Substitutions in a minibinder against a DUF1844 domain-containing protein

The starting design was a 67-residue minibinder that laid two helices against a largely helical face of its target, a DUF1844 domain-containing protein from a Flavobacteriales bacterium. All structures and effects on binding described here were computed, not measured.

Target sequence: MNKSDQLFSELLYLLHHNAFNALDKISDSNQSESDLLHVRQLIDMVVMLKDKTAGNLSDELNQIQTMMLSELESKYKQKLKTSKNNESAE

Starting design: SRREKLEYVDRFFGRIRRNARREFARRIREAGSERERRELRREKRRAFRFARRFERMMKSVIRRSRQ

Co-folded model of the target and the binder:
Amino acid sequence: MNKSDQLFSELLYLLHHNAFNALDKISDSNQSESDLLHVRQLIDMVVMLKDKTAGNLSDELNQIQTMMLSELESKYKQKLKTSKNNESAE
Amino acid sequence: SRREKLEYVDRFFGRIRRNARREFARRIREAGSERERRELRREKRRAFRFARRFERMMKSVIRRSRQ
Repeated sequence: MNKSDQLFSELLYLLHHNAFNALDKISDSNQSESDLLHVRQLIDMVVMLKDKTAGNLSDELNQIQTMMLSELESKYKQKLKTSKNNESAE
Repeated sequence: SRREKLEYVDRFFGRIRRNARREFARRIREAGSERERRELRREKRRAFRFARRFERMMKSVIRRSRQ
């Protein structure tokens, strides 16, 4: 791996770790709209990186990025459904 | 090469785990309550689980890549 690819891998790890942790912190008892917006912003940063690097990543890095983004989006949708259910119960 | 990429992944996650172990040990030692220590141990378990999962994914992608 060249240095640029190594730095990009480390950036992906940091963003995904932060987004994943922020999603895990959104619990049934302490979530807020601002927490969901913050997580959305982190995920959007990963989407932006995918768009800006399209055609310029190794196949391995592109696959890693795509798989992690899919996971983050799925978990985000789960948290949105829980948030809507809580509002409906009022 | 594939071998060089796998060696990089080993070095990167070796560093991640060593730094995390050192930092969590310090935070647990400095914690002011047993409640805080319990939360730090849970946070540590989550951090190591995430790192292991990410490492496995990277290795899997590298191993399946074409020559």

On the binder's first helix, Phe12, Phe13 and Ile16 gathered around target Tyr13, while Tyr8 lay against target Met1 and Gln6. Binder Lys5 and Arg15 formed salt bridges with target Glu60 and Glu10, respectively. From the second helix, Phe50, Phe54, Met57, Met58 and Val61 covered a mostly hydrophobic target surface that included Tyr13, Phe20, Ile64, Met67 and Met68. Binder Arg53 paired with target Glu71, and Ser65, in the binder's terminal loop, hydrogen-bonded to target Glu60.

1. Changing phenylalanine 50 to glycine gave a binder predicted to be far tighter than the starting design. The ring had reached from the second helix to target Tyr13, His16, His17, Phe20 and Met68, whereas glycine only grazed His16 and Phe20. Nearby, however, binder Arg46 gained contact with target Asp24 and Lys25, and binder Arg49 with target Phe20, although binder Tyr8 lost a hydrogen bond to the target backbone. The bulky ring may have held this part of the helix away from the target. This mutant became the working design.

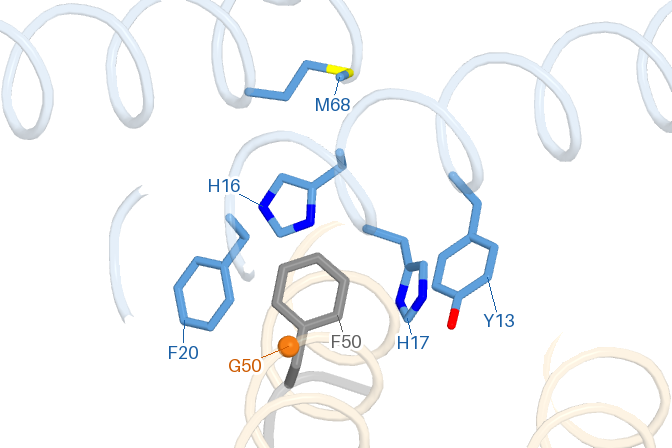
Phenylalanine 50 (gray, the old side chain) to glycine (orange, the new residue), with target Tyr13, His16, His17, Phe20 and Met68 in blue. Here and below, any dashes link polar atoms that lie close in one sampled model; only those that persist from model to model count as bonds in the text.

2. For arginine 27 to alanine, predicted binding to the target was much lower. Neither residue made a lasting target contact from this first-helix position, yet binder Arg49 came off target Phe20 and binder Phe54 off target Met68. Direct contacts did not explain the result, which may have reflected a change in the binder's own fold. Arg27 was kept.

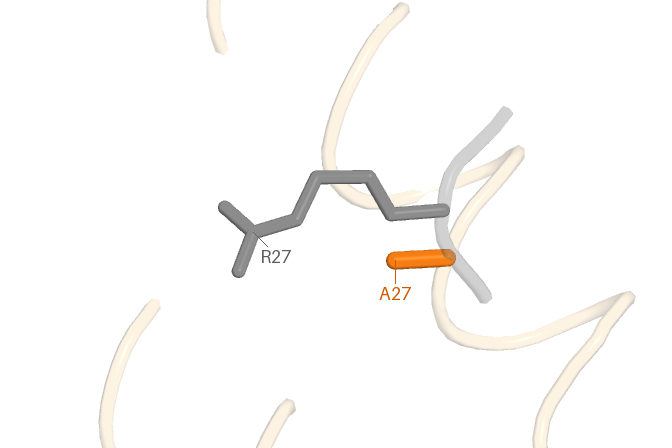
Arginine 27 to alanine, with no target residue near enough to be drawn.

3. With phenylalanine 54 to histidine and isoleucine 62 to glutamate, the modelled grip on the target loosened greatly. Phe54 had sat among target Leu12, Tyr13, His16, Ile64 and Met68. The mutant bound in a different orientation, with His54 against target Met1, Leu61 and Ile64 and hydrogen-bonded to Ser9. Ile62 had only skimmed target Glu60, while Glu62 ended up near the like charge of target Glu10. Either lost hydrophobic packing or the added charge could have been responsible, and neither substitution was kept.

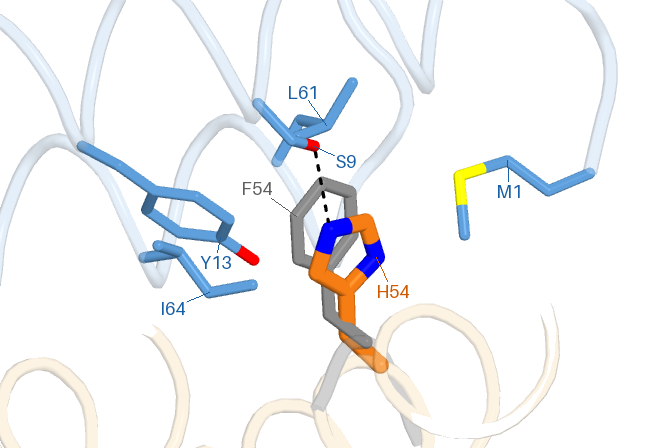
Phenylalanine 54 to histidine, with the old binder overlaid on the new pose beside target Met1, Ser9, Tyr13, Leu61 and Ile64.

4. The mutant combining phenylalanine 54 to tyrosine with valine 61 to alanine was predicted to be far looser than the working design. It could not be placed reliably on the target, so its contacts were unknown. A hydroxyl might have suited the largely nonpolar surroundings of position 54 poorly, and alanine offered less surface where valine had met target Glu60, Gln63, Ile64 and Met67. Both were dropped.

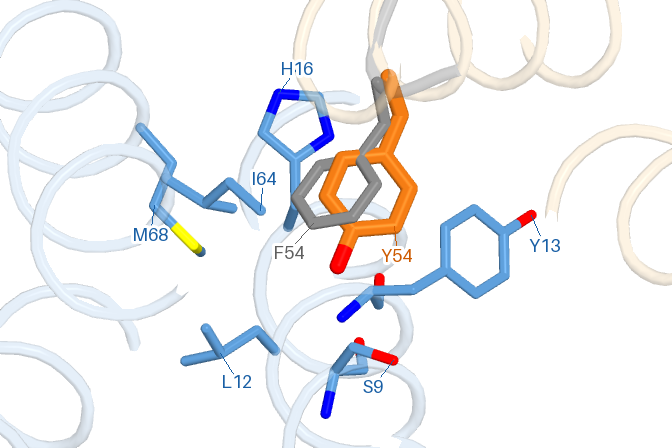
Phenylalanine 54 to tyrosine, overlaid on the earlier pose among target Ser9, Leu12, Tyr13, His16, Ile64 and Met68.

5. For serine 65 to histidine, computed binding was much lower. Serine had both touched target Glu60 and hydrogen-bonded to it. Histidine lay against target Asp59 and Glu60 without that bond, suggesting that a small hydroxyl suited this acidic edge better than a ring did. Ser65 stayed.

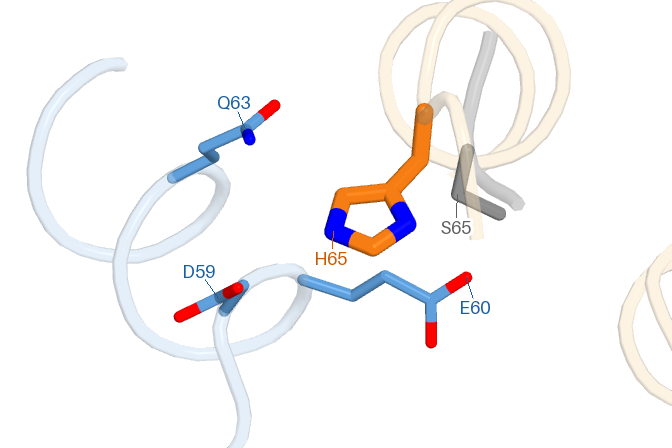
Serine 65 to histidine, beside target Asp59, Glu60 and Gln63.

6. With tyrosine 8 to glutamine and alanine 51 to arginine, the predicted grip loosened sharply. Tyr8 had rested on target Met1 and Gln6 and hydrogen-bonded to Glu10, but glutamine made only a hydrogen bond to the Met1 backbone. On the second helix, Arg51 leaned on target Tyr13, which alanine had scarcely reached. Loss of the aromatic ring and crowding at position 51 were both plausible causes, and the pair was discarded.

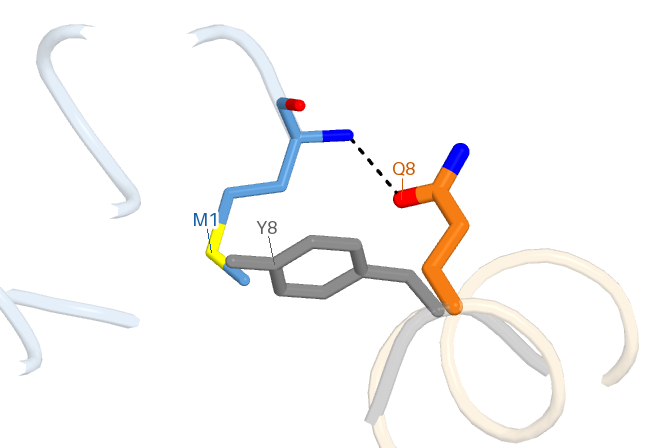
Tyrosine 8 to glutamine, with the old binder overlaid on the new pose beside target Met1.

7. Changing lysine 5 to histidine and valine 61 to methionine gave a binder expected to be far looser than the working design. No dependable binding arrangement emerged. Both original residues had met target Glu60, the lysine through a salt bridge that a mostly neutral histidine would be unlikely to preserve. Methionine may also have been too long for the valine's place beside target Ile64. Neither was retained.

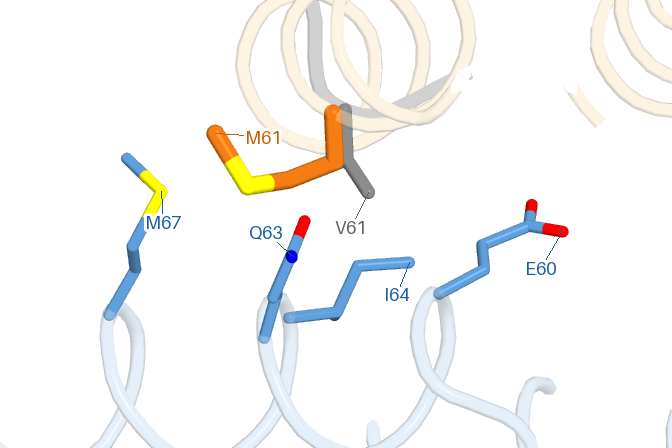
Valine 61 to methionine, with target Glu60, Gln63, Ile64 and Met67.

8. For isoleucine 16 to valine together with arginine 53 to isoleucine, predicted binding was higher. The shorter Val16 preserved the contact with target Tyr13. Ile53 stayed against target Phe20, giving up the arginine's salt bridge to target Glu71 but also removing a positive charge from beside target Lys75. A compact nonpolar side chain may have suited the Phe20 ring better, though the two substitutions were not tested separately. Both entered the working design.

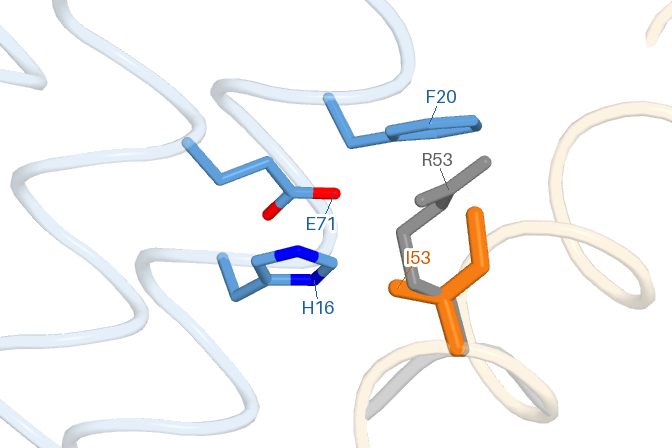
Arginine 53 to isoleucine, with target His16, Phe20 and Glu71.

9. The modelled grip of the arginine 46 to aspartate mutant loosened greatly. Arginine had stretched from the second helix across target Asp24 and Lys25, despite sharing the lysine's charge. Aspartate held no consistent contact, and the binder shifted. It was probably too short to reach the same surface and may have been repelled by target Asp24. Arg46 was kept.

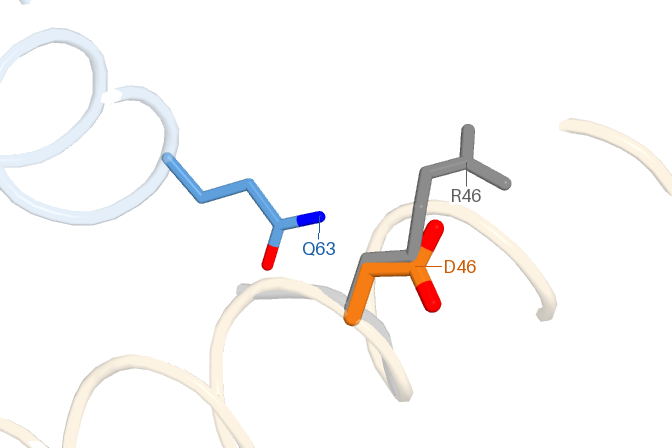
Arginine 46 to aspartate, with the old binder overlaid on the new pose and target Gln63 drawn.

10. With serine 65 to lysine, the binder was predicted to be far looser than the working design. Lysine might in principle have paired with target Glu60, the serine's hydrogen-bond partner, but the mutant's position was too uncertain to read contacts from. Together with the histidine result, this suggested that the loop needed a small side chain here, and serine remained.

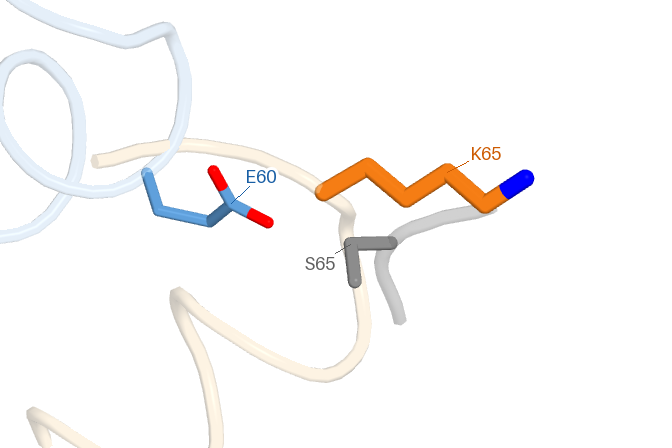
Serine 65 to lysine, overlaid on the earlier pose beside target Glu60.

11. For phenylalanine 13 to leucine, computed binding was much lower. Binder Phe13 had lain against target Tyr13, whereas leucine found no stable partner and the binder docked differently. Hydrophobicity alone seemed insufficient at this first-helix position, where the reach or flat face of a ring probably mattered. The substitution was rejected.

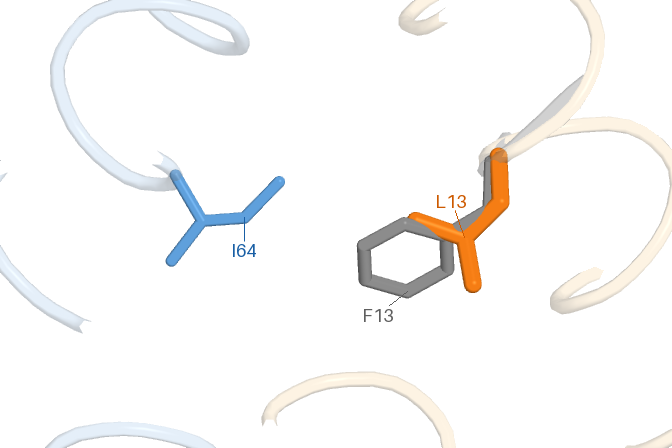
Phenylalanine 13 to leucine, with the old binder overlaid on the new pose and target Ile64 drawn.

12. With alanine 47 to serine and phenylalanine 54 to asparagine, the predicted grip loosened sharply. The model gave no trustworthy placement. Ala47 had only brushed target His17 and Asn21, while Phe54 had occupied the hydrophobic centre of the site. Putting a small polar amide there was the likelier cause, although an effect of the serine could not be excluded. Both were left out.

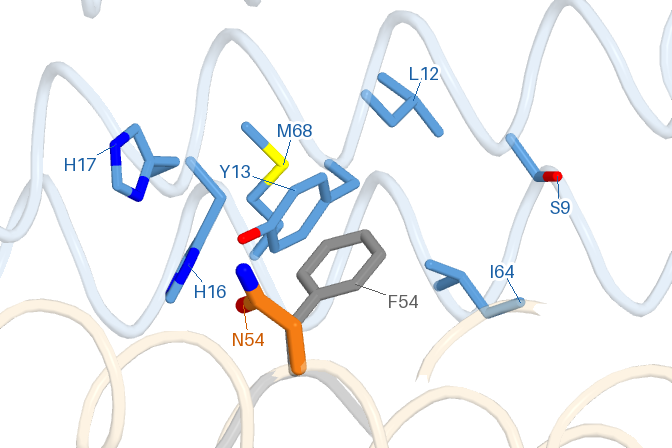
Phenylalanine 54 to asparagine, overlaid on the earlier pose among target residues including Leu12, Tyr13, His16, Ile64 and Met68.

13. Changing tyrosine 8 to tryptophan and arginine 49 to lysine gave a binder predicted to be tighter than the working design. Tryptophan lost the tyrosine's hydrogen bond to target Glu10, but spread over target Met1, Gln6, Ser9 and Glu10 and hydrogen-bonded to Gln6. Lys49 did what arginine had done, lying against target Phe20 and forming a salt bridge with Asp24. The broader indole packing was the more visible change, though this mutant did not isolate it. Both substitutions were carried forward.

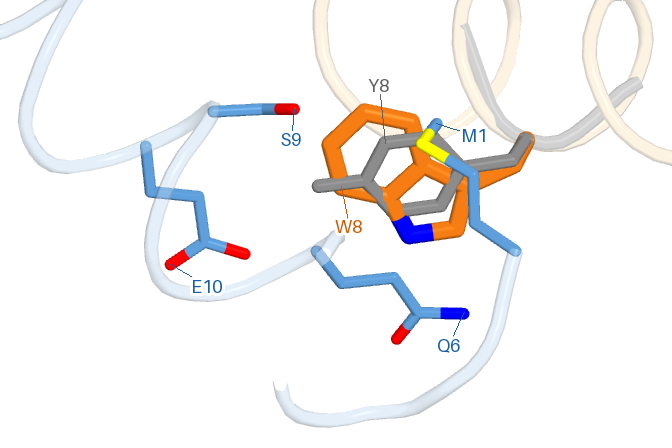
Tyrosine 8 to tryptophan, with target Met1, Gln6, Ser9 and Glu10.

14. For phenylalanine 13 to leucine combined with phenylalanine 54 to isoleucine, expected binding was much lower. The mutant had no well-defined position on the target. Both rings had touched target Tyr13, one from each binder helix. Since leucine at position 13 had already fared badly alone, little could be concluded about isoleucine at 54. Both phenylalanines stayed.

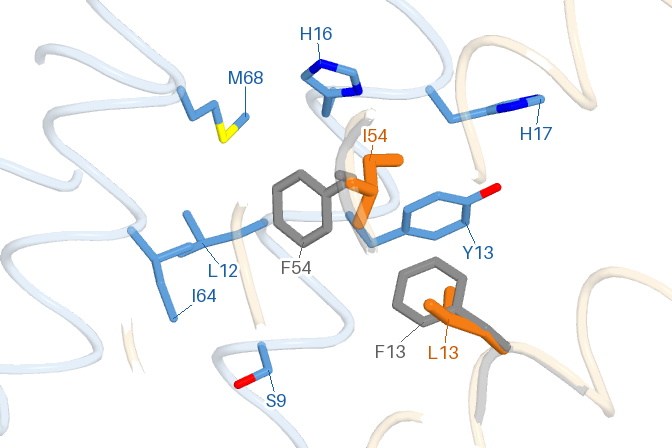
Phenylalanine 54 to isoleucine and phenylalanine 13 to leucine, overlaid on the earlier pose near target Leu12, Tyr13, His16, Ile64 and Met68.

15. With tryptophan 8 to tyrosine and glutamine 67 to asparagine, the modelled grip loosened greatly. Tyrosine hydrogen-bonded to target Ser9, Glu10 and the Gln6 backbone, but its packing shrank to Met1 and Gln6. Farther away, binder Arg46 lost its contact with target Asn21 and its salt bridge to Asp24, and binder Ser65 lost its hydrogen bond to target Glu60. Neither residue at the binder's terminal position 67 engaged the target steadily, which pointed to the indole's coverage as the more likely factor. Neither substitution was kept.

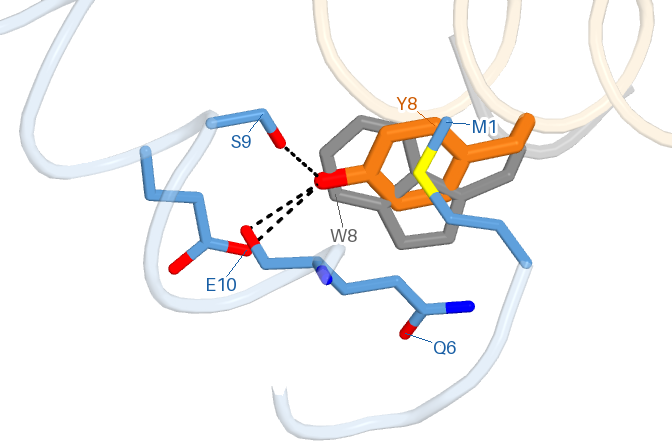
Tryptophan 8 to tyrosine, with target Met1, Gln6, Ser9 and Glu10.

16. The mutant with phenylalanine 12 to tyrosine and phenylalanine 13 to tyrosine was predicted to be far looser than the working design. Phe12 had lain against target Glu10 and Tyr13, with binder Phe13 also meeting that tyrosine. Added hydroxyls may have been hard to accommodate in this cluster, but the mutant yielded no reliable complex in which to check. Both were dropped.

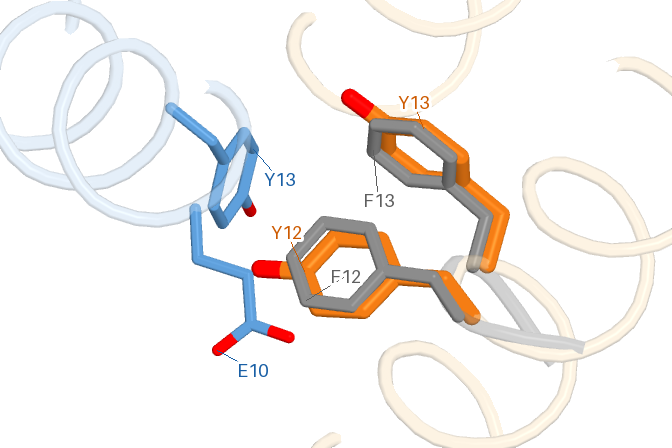
Phenylalanines 12 and 13 to tyrosine, overlaid on the earlier pose beside target Glu10 and Tyr13.

17. For phenylalanine 13 to tyrosine with arginine 46 to histidine, predicted binding was lower. The binder's new tyrosine still met target Tyr13. Arg46 had spanned target Asn21, Asp24 and Lys25, whereas histidine reached only Asp24, with a hydrogen bond in place of the salt bridge. Binder Ile53 also lost touch with target His16. Reduced reach and charge at position 46 offered an explanation, though the tyrosine may have contributed. The working design was unchanged.

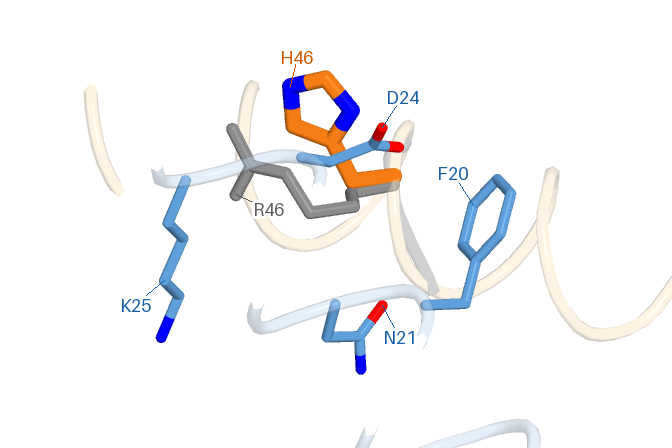
Arginine 46 to histidine, with target Phe20, Asn21, Asp24 and Lys25.

18. With lysine 49 to tryptophan and methionine 57 to histidine, the computed grip loosened sharply. Trp49 remained against target Phe20 but could not replace the salt bridge to target Asp24. His57 kept contact with target Met67 and gained a hydrogen bond to Glu71, while losing Met68. The new bond apparently did not make up for the lost charge pair and nonpolar packing, and both substitutions were discarded.

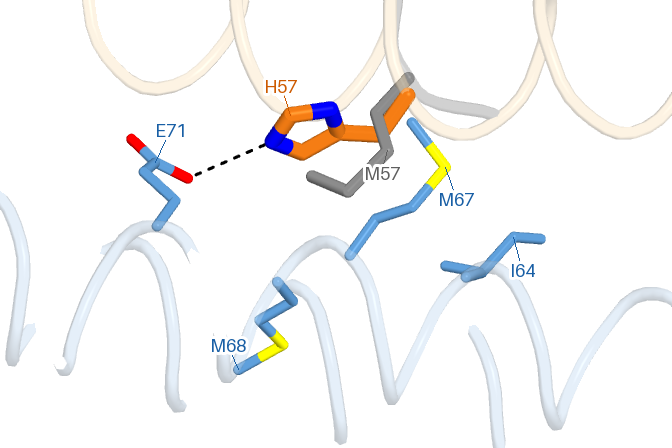
Methionine 57 to histidine, with target Ile64, Met67, Met68 and Glu71.

19. Changing glycine 50 to methionine gave a binder predicted to be far looser than the working design. Methionine pressed against target His16 and Phe20, which glycine had hardly reached, and binder Val61 gained contact with target Met67. However, binder Arg46, Lys49 and Ile53 lost their contacts with target Asn21, Phe20 and His16, respectively. As with the original phenylalanine, bulk here seemed to keep neighbouring residues from settling onto the target. Gly50 was kept.

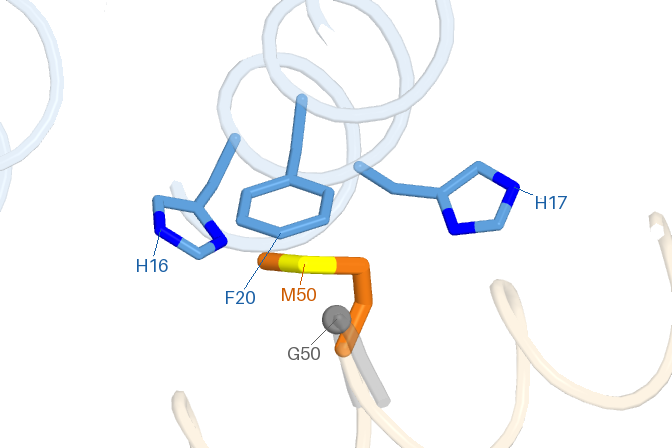
Glycine 50 to methionine, with target His16, His17 and Phe20.

The best design overall was mutant 13, which had a confidently modelled interface and was predicted to bind far better than the starting design. It carried tyrosine 8 to tryptophan, isoleucine 16 to valine, arginine 49 to lysine, phenylalanine 50 to glycine and arginine 53 to isoleucine.

Final design: SRREKLEWVDRFFGRVRRNARREFARRIREAGSERERRELRREKRRAFKGARIFERMMKSVIRRSRQ

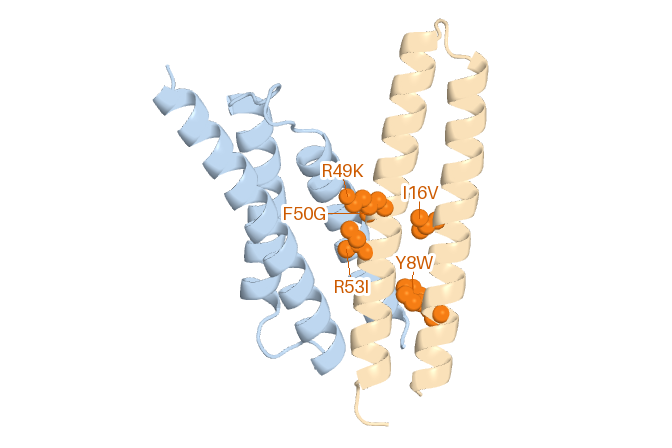
The whole final complex, with the target in pale blue, the binder in pale orange and the side chains that differ from the start as orange spheres.

For this target, the predictions favored an aromatic core, with binder Phe12, Phe13 and Phe54 around target Tyr13, and a broad ring, Trp8, over the start of the target chain. Along the second helix they favored glycine at position 50, facing target His16 and Phe20, followed by a nonpolar strip of Ile53, Phe54, Met57, Met58 and Val61. At the edges, the preferred design met target acids with long positive side chains or a small hydroxyl: binder Arg46 and Lys49 at Asp24, Arg15 at Glu10, and Lys5 and Ser65 at Glu60. Single substitutions supported the choices at binder positions 13, 46, 50 and 65, while the other interface choices rested on paired substitutions or contacts alone.

The predictions disfavored bulk at binder positions 50 and 65, aspartate at 46, leucine at 13 and every mutant that replaced Phe54. They also argued against assuming that a residue outside the interface, such as binder Arg27, was free to change.